Substitutions in a minibinder against the archaeal UPF0147 protein AUJ17_00585

Target, UPF0147 protein AUJ17_00585: MADRIKNVIELMSTLEEDTSIPKNIRKAINEAKARMTEEGDIKVRTSNAVYLLDSVSEDINMPTHARTQIWTILSELETIREE

Starting binder, 75 residues: DEELRELEKSLRGIEGTSAKEAVEAIANLQRVRAEGSPREVIDSAEREFRFWESTFETAYATYKAARRERARRAQ

Predicted complex (target, then binder):
Amino acid sequence: MADRIKNVIELMSTLEEDTSIPKNIRKAINEAKARMTEEGDIKVRTSNAVYLLDSVSEDINMPTHARTQIWTILSELETIREE
Amino acid sequence: DEELRELEKSLRGIEGTSAKEAVEAIANLQRVRAEGSPREVIDSAEREFRFWESTFETAYATYKAARRERARRAQ
Repeated sequence: MADRIKNVIELMSTLEEDTSIPKNIRKAINEAKARMTEEGDIKVRTSNAVYLLDSVSEDINMPTHARTQIWTILSELETIREE
Repeated sequence: DEELRELEKSLRGIEGTSAKEAVEAIANLQRVRAEGSPREVIDSAEREFRFWESTFETAYATYKAARRERARRAQ
């Protein structure tokens, strides 16, 4: 569990550094990462992160390569939420 | 309810696989475009990406619908 959370945070951090991604989307990714790093019920935090990432994954300004990385993160978050 | 959980589990497997393959496929497509590969090579790489893109999007949408239905039944 802790290793999976750490891996998801690392993936999010990589995307935050990708300047090909519009600033508003990178901000939403940062907010999702914050949900995973704060204290509290892991299932609630994970659900909030999923909500944020799901909404930006549909943004027409999201570069295709970044969208595929978001899909990977969503898959990992779903695993965390269900474990 | 158990059938929905089994469906969700199957769809998550497809999501994970297709997400990983899509990441690799878009990277490959970008690479062959940058190298100036023959048109047929670029078209093949694009078809591979579109396959995994469609696979992921279908599985994820279906998974979300299954989750919503299971939540509705639990009320």

The site is a largely helical surface of the target. Trp71 lies at its middle, Thr64, His65 and Thr68 at one end, and the acidic Asp54, Glu78 and Glu82, along with Arg81, toward the other. Two binder helices cover it. All structures and binding outcomes here are computed predictions, not measurements. Each variant is built on and compared with the reference, the best design so far.

Variant 1. Phe49Leu/Lys64Gln alters binder helix 2, where Phe49 rests on target Thr64 and Thr68 and Lys64 forms a salt bridge with target Asp54. In brief, the predicted outcome is much worse. No reliable complex emerges, possibly because a smaller side chain and a lost charge loosen separate parts of the interface.

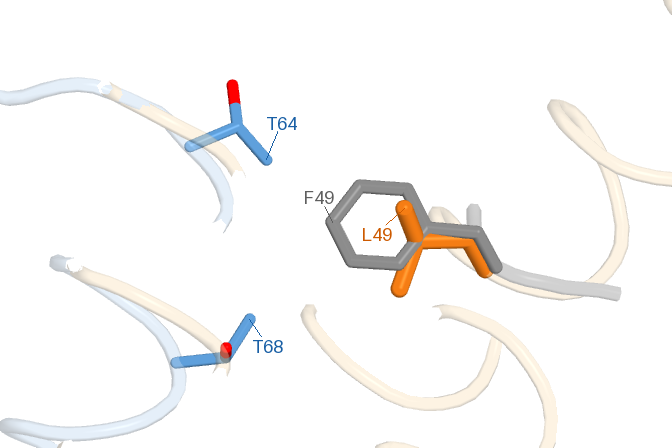
Phe49Leu overlaid on the reference pose near target Thr64 and Thr68, with the old side chain gray, the new one orange and target residues blue. Dashes in these pictures mark polar contacts in a single prediction; a bond that most other predictions lack is treated as absent in the text.

Variant 2. Gln30Phe/Lys64Arg replaces a helix 1 glutamine that grazes target His65 and the lysine paired with target Asp54. Modelling places it far below the reference. Phe30 still only grazes the histidine and Arg64 keeps the salt bridge, so the contacts do not explain the drop.

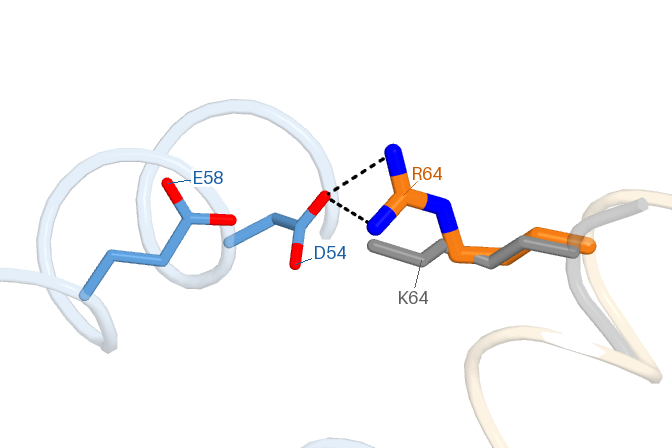
Lys64Arg with target Asp54 and Glu58.

Variant 3. Glu3Asp/Ile14Leu/Lys20Arg changes three helix 1 residues, none in sustained contact with the target. Were the binder to adopt them, the expected result would be a large loss of binding. Its placement becomes uncertain, for reasons the contacts do not reveal.

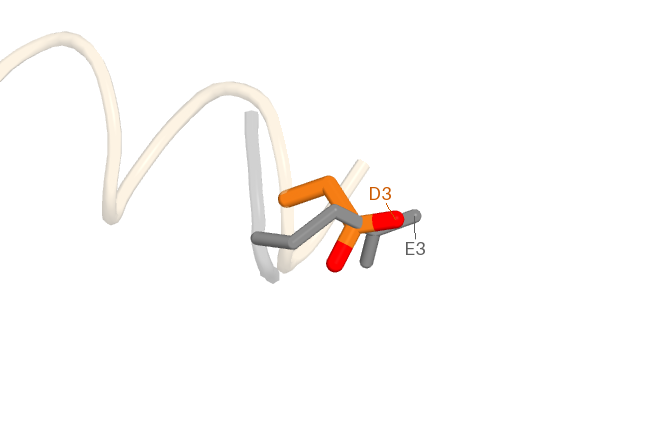
Glu3Asp overlaid on the reference pose, with no target residue near enough to draw.

Variant 4. Val23Thr/Phe56Val/Tyr63Gln involves both helices. Val23 lies against target Thr68 and Gln69, Phe56 against target Trp71, and Tyr63 against target Glu78 and Glu82, hydrogen bonding to the latter. The combination is a large predicted loss for binding. It yields no dependable pose, plausibly because removing two aromatic rings takes away packing surface.

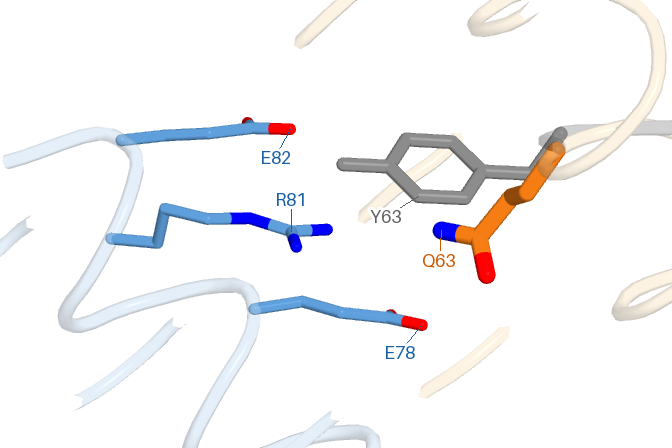
Tyr63Gln overlaid on the reference pose beside target Glu78, Arg81 and Glu82.

Variant 5. Tyr63Arg/Lys64Asn exchanges helix 2 neighbours, the tyrosine on target Glu78 and Glu82 and the lysine bridging to target Asp54. Predicted affinity stands far below that of the reference. The binding mode is unresolved, which suggests that a positive charge at binder position 63 cannot stand in for both the ring and the bridge.

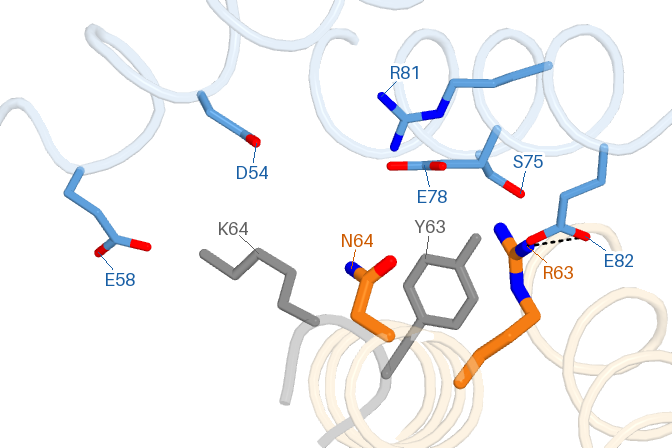
Tyr63Arg/Lys64Asn with target residues including Asp54, Glu78 and Glu82.

Variant 6. Arg12Lys/Arg67Trp replaces two arginines, one per helix, that form salt bridges with target Glu82. Arg12 also leans on target Glu78 and hydrogen bonds to target Thr79, while Arg67 sits near the like charge of target Arg81. The computed verdict is much worse. The binder finds no clear position, perhaps because lysine and tryptophan cannot reproduce the arginines' polar contacts.

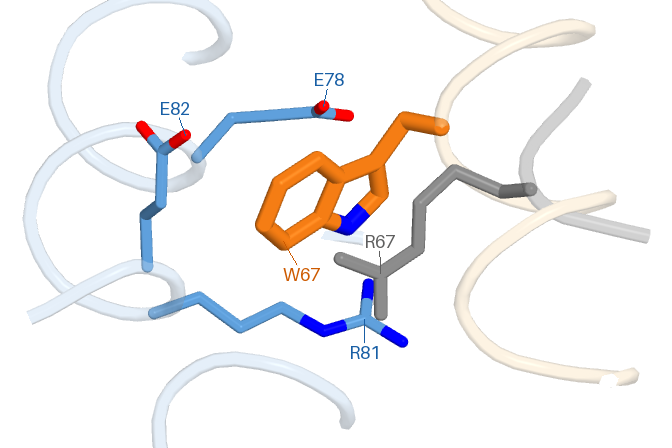
Arg67Trp with target Glu78, Arg81 and Glu82.

Variant 7. Gly16Lys/Val23Arg puts long, basic side chains on helix 1, where Gly16 skims target Ser75 and Val23 meets target Thr68 and Gln69. The prediction ranks it far beneath the reference. Lys16 only brushes target Ser75 and Thr79, and Arg23 sits as lightly on target Thr68, Gln69 and Thr72. Binder Tyr60 leaves target Asp54, and binder Glu8 moves away from target Glu82. These distant changes suggest that the pair shifts the whole binder.

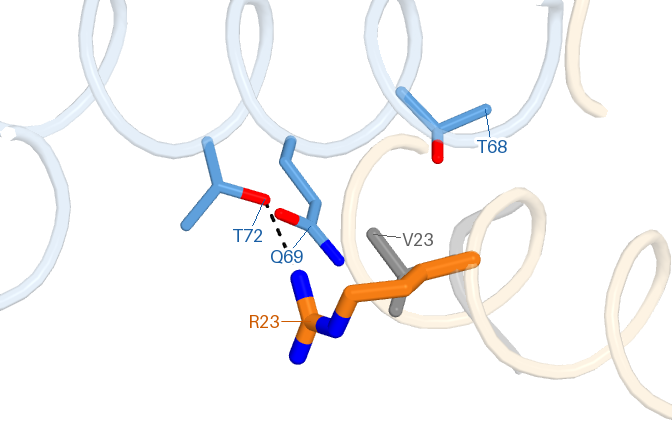
Val23Arg with target Thr68, Gln69 and Thr72.

Variant 8. Glu57Leu/Tyr60Phe/Tyr63Asn runs along helix 2, where Glu57 touches target Trp71, Tyr60 covers target Asp54 and Leu74, and Tyr63 meets target Glu78 and Glu82. Adopting the set would sharply reduce predicted binding. No trustworthy pose results. The tyrosines may be needed beside the acidic residues, though no single substitution can be blamed.

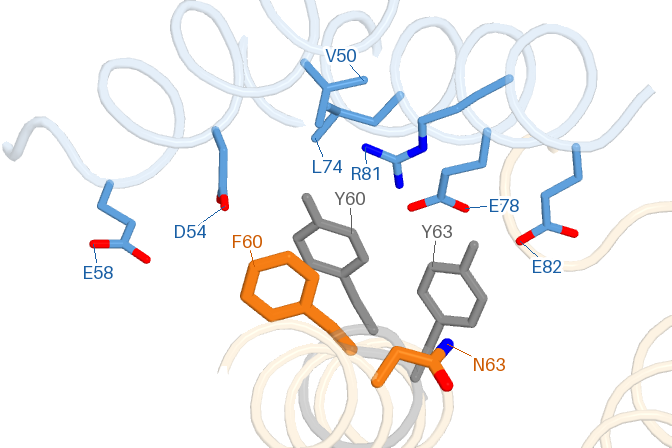
Tyr60Phe/Tyr63Asn overlaid on the reference pose near target Asp54, Leu74, Glu78 and Glu82.

Variant 9. Glu57Gly/Tyr60Trp removes a side chain lying on target Trp71 and enlarges the ring over target Asp54 and Leu74. The pair is a major loss for modelled binding. The complex is poorly defined; glycine may destabilize helix 2, and tryptophan may not fit the tyrosine's space.

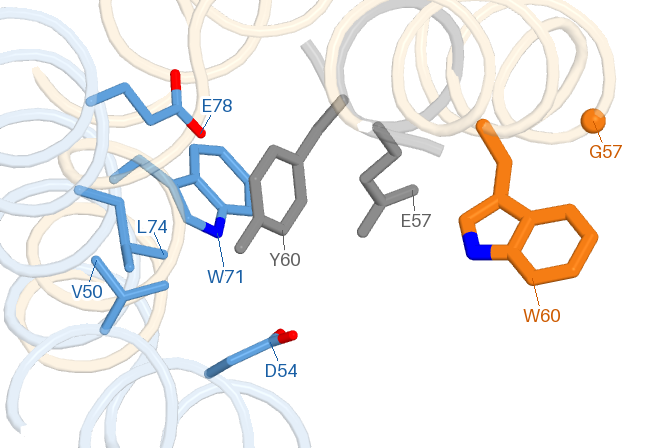
Glu57Gly/Tyr60Trp overlaid on the reference pose near target Asp54, Trp71 and Leu74.

Variant 10. Arg12Asn/Ala19Leu changes the helix 1 arginine that engages target Glu78, Thr79 and Glu82, and an alanine against target Trp71. Computed affinity falls far short of that of the reference. Asn12 makes no lasting contact, while Leu19 reaches target Trp71 and Thr72. Binder Ala22, Val23 and Tyr60 lose their packing against target Trp71, Thr68 and Asp54, respectively. A new hydrogen bond from binder Tyr60 to target Glu78 and packing of binder Arg67 on target Arg81 apparently do not compensate.

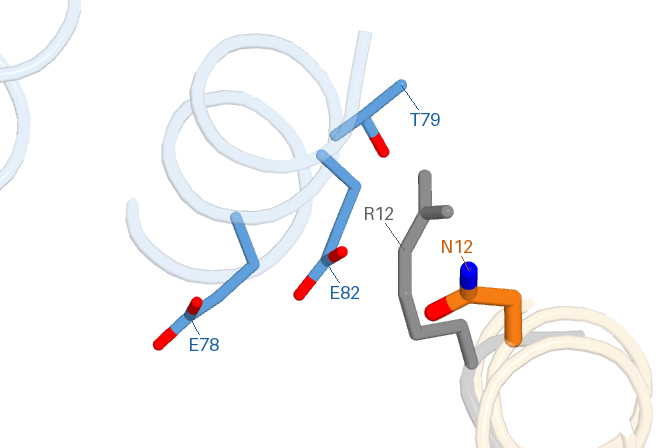
Arg12Asn with target Glu78, Thr79 and Glu82.

Variant 11. Ala22Asp/Phe56Val alters a residue on each helix bordering target Trp71, with Ala22 also touching target Thr68. In short, the prediction is far worse. The binder cannot be placed reliably, as might follow from burying a carboxylate while reducing nonpolar cover around the tryptophan.

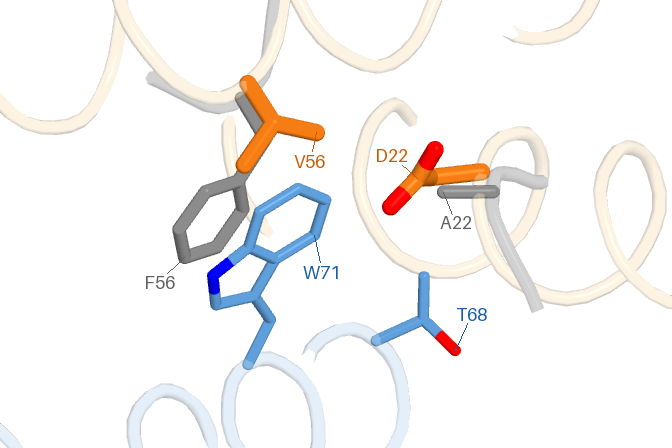
Ala22Asp/Phe56Val overlaid on the reference pose beside target Thr68 and Trp71.

Variant 12. Val23Glu/Ile26Ala/Lys64Arg changes the valine on target Thr68 and Gln69, the helix 1 isoleucine on target Thr64, His65 and Thr68, and the lysine paired with target Asp54. Computation puts it far below the reference. No settled complex appears. Reduced nonpolar packing on the threonines could contribute, as could Lys64Arg, which is shared with variant 2.

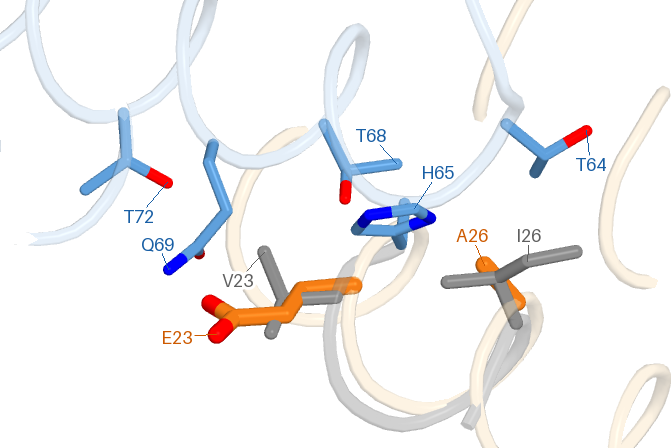
Val23Glu/Ile26Ala with target Thr64, His65, Thr68, Gln69 and Thr72.

Variant 13. Glu15Met/Gln30Tyr/Tyr60Phe replaces helix 1 residues in glancing contact with target Ser75 and His65, respectively, and the tyrosine over target Asp54 and Leu74. With these substitutions, the binder would be expected to bind much more weakly. Its pose is uncertain. As in variant 8, the Tyr60 hydroxyl is missing, but neither variant isolates its role.

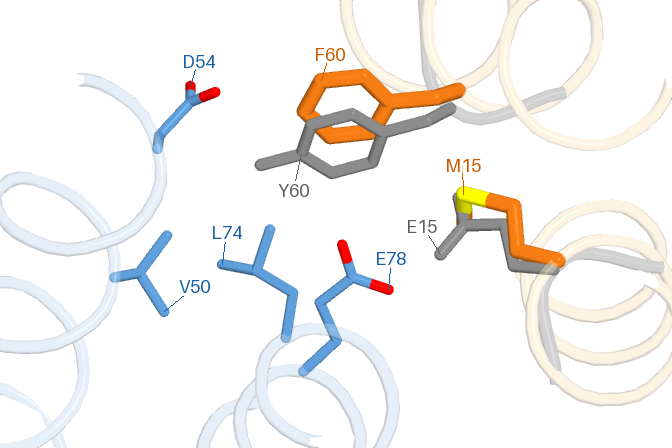
Glu15Met/Tyr60Phe overlaid on the reference pose near target Val50, Asp54, Leu74 and Glu78.

Variant 14. Val23Arg/Ile26Leu changes the valine against target Thr68 and Gln69 and the isoleucine against target Thr64, His65 and Thr68. The pair is a large predicted gain for binding, and this variant becomes the reference. Arg23 keeps both of the valine's partners, and Leu26 rests on target Thr64 and His65. Binder Tyr63 moves its hydrogen bond from target Glu82 to target Arg81, against which binder Arg67 now packs. Binder Arg12 loses its bond to target Thr79, and binder Glu57 loosens from target Trp71. Since Val23Arg also occurs in variant 7, a better fit of leucine is the likelier cause, although it is not tested alone.

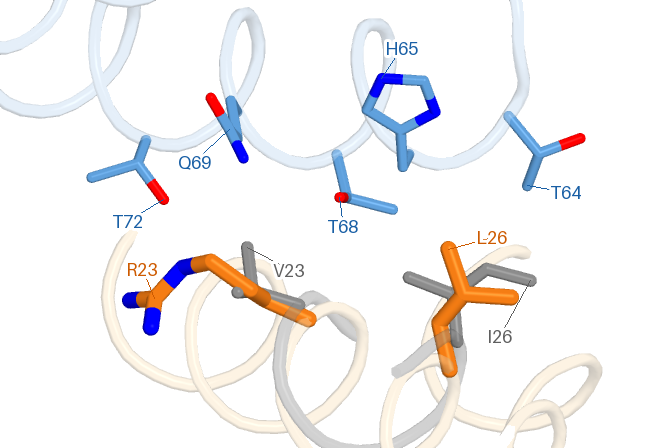
Val23Arg/Ile26Leu with target Thr64, His65, Thr68, Gln69 and Thr72.

Variant 15. Ala27Ser/Arg67Glu alters a helix 1 alanine with no stable target contact and the arginine that lies against target Arg81 and pairs with target Glu82. Expected affinity stands far below that of the reference. No well-defined complex forms, suggesting that repulsion from target Glu82 outweighs any attraction to target Arg81.

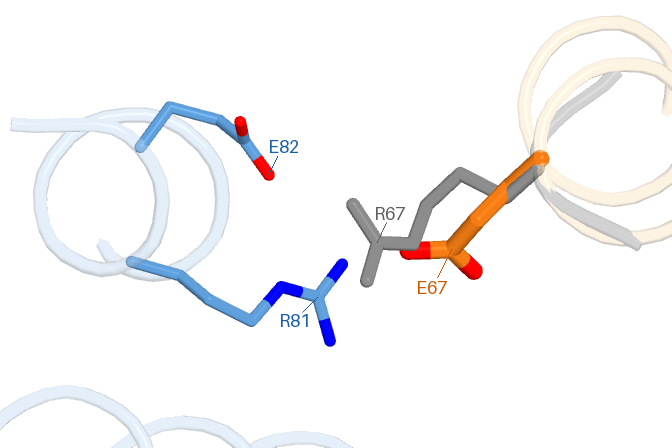
Arg67Glu overlaid on the reference pose beside target Arg81 and Glu82.

Variant 16. Gln30Arg/Glu57Ser replaces a glutamine that now lacks regular target contact and a glutamate that just reaches target Trp71. Put simply, the modelled result is much worse. The pose becomes unreliable, which such marginal contacts do little to explain.

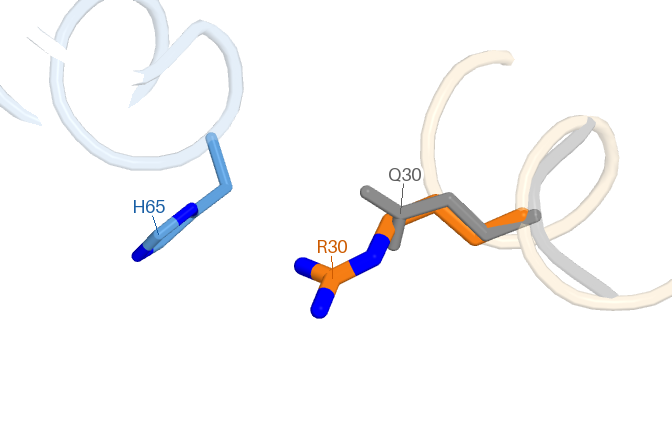
Gln30Arg overlaid on the reference pose near target His65.

Variant 17. Glu15Met/Arg23Val/Glu57Leu replaces three charged residues: Glu15 near the like charge of target Glu78, Arg23 on target Thr68 and Gln69, and Glu57 at the edge of target Trp71. Modelling places it above the reference, which it replaces. Met15 packs against target Ser75, the restored Val23 against target Thr68, and Leu57 against target Trp71. Binder Tyr63 now hydrogen bonds to target Glu78 instead of Arg81, and binder Arg67 stops packing on that arginine. Relief of repulsion and added nonpolar contact may together explain the gain. Glu15Met and Glu57Leu also occur in variants 13 and 8, where the accompanying substitutions may have masked any benefit.

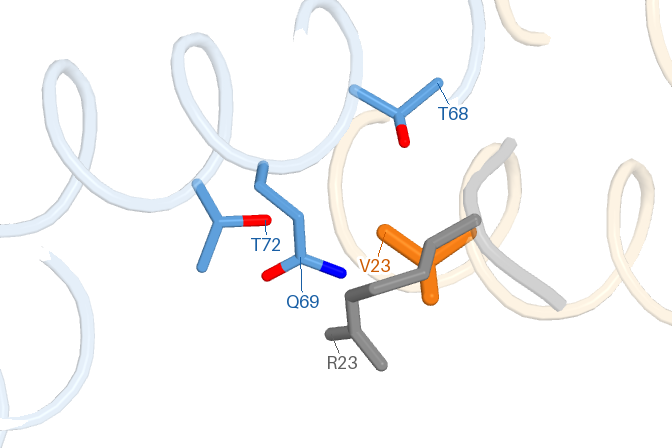
Arg23Val with target Thr68, Gln69 and Thr72.

Variant 18. Arg12Gln/Val23Leu changes the arginine lying along target Glu78 and Glu82 and the valine on target Thr68. Were the binder to take on both, predicted binding would weaken, so the reference is retained. Gln12 hydrogen bonds to the backbone of target Glu78, and Leu23 covers target Thr68 and Gln69. However, binder Phe49 leaves target Thr68, and binder Tyr60 loses a hydrogen bond to target Asp54. These losses and the missing positive charge probably outweigh the new contacts.

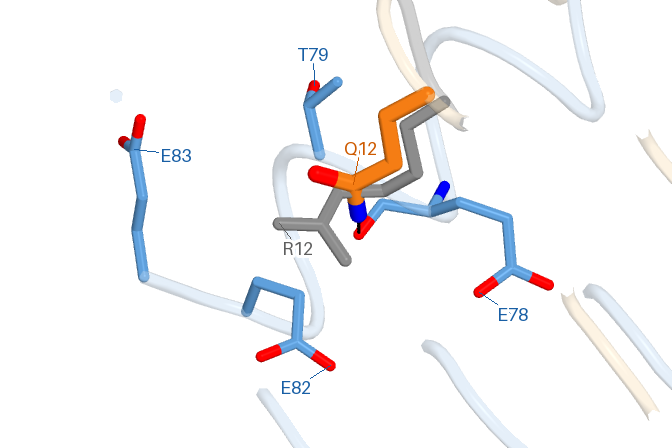
Arg12Gln with target Glu78, Thr79, Glu82 and Glu83.

The best design is variant 17, which differs from the start by Glu15Met/Ile26Leu/Glu57Leu. Its predicted binding is far better than that of the starting binder, and its interface is modelled with confidence.

Final binder: DEELRELEKSLRGIMGTSAKEAVEALANLQRVRAEGSPREVIDSAEREFRFWESTFLTAYATYKAARRERARRAQ

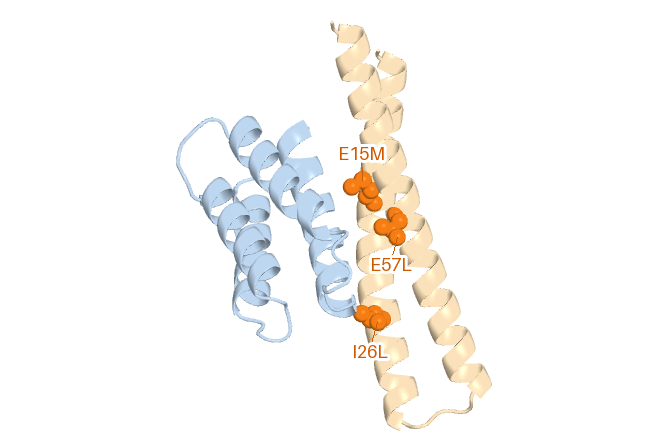
The whole final complex, with the target pale blue, the binder pale orange and side chains that differ from the start as orange spheres.

The predictions favor a mostly nonpolar enclosure for target Trp71, with small Ala19 and Ala22 on binder helix 1, and Phe56 and Leu57 alongside Glu53 on helix 2. Target Thr64, His65 and Thr68 suit the hydrophobic binder residues Val23, Leu26 and Phe49, although position 23 also accepts arginine in the presence of Leu26. At target Ser75, the favored arrangement has binder Met15 packing and binder Gly16 making a backbone hydrogen bond.

At the acidic end, the predictions favor tyrosines and positive charge. Binder Tyr60 and Tyr63 combine packing with hydrogen bonds to target Asp54 and Glu78, respectively. Binder Lys64 pairs with target Asp54, binder Arg67 and Arg70 pair with target Glu82, and binder Arg12 lies across target Glu78 and Glu82.

Because every variant combines substitutions, these preferences are inferences. Within that limit, the predictions argue against shrinking the interface aromatics, replacing either contacting tyrosine, placing an acid at binder position 22, or exchanging binder Arg12, Lys64 or Arg67, even for a residue of the same charge at positions 12 and 64.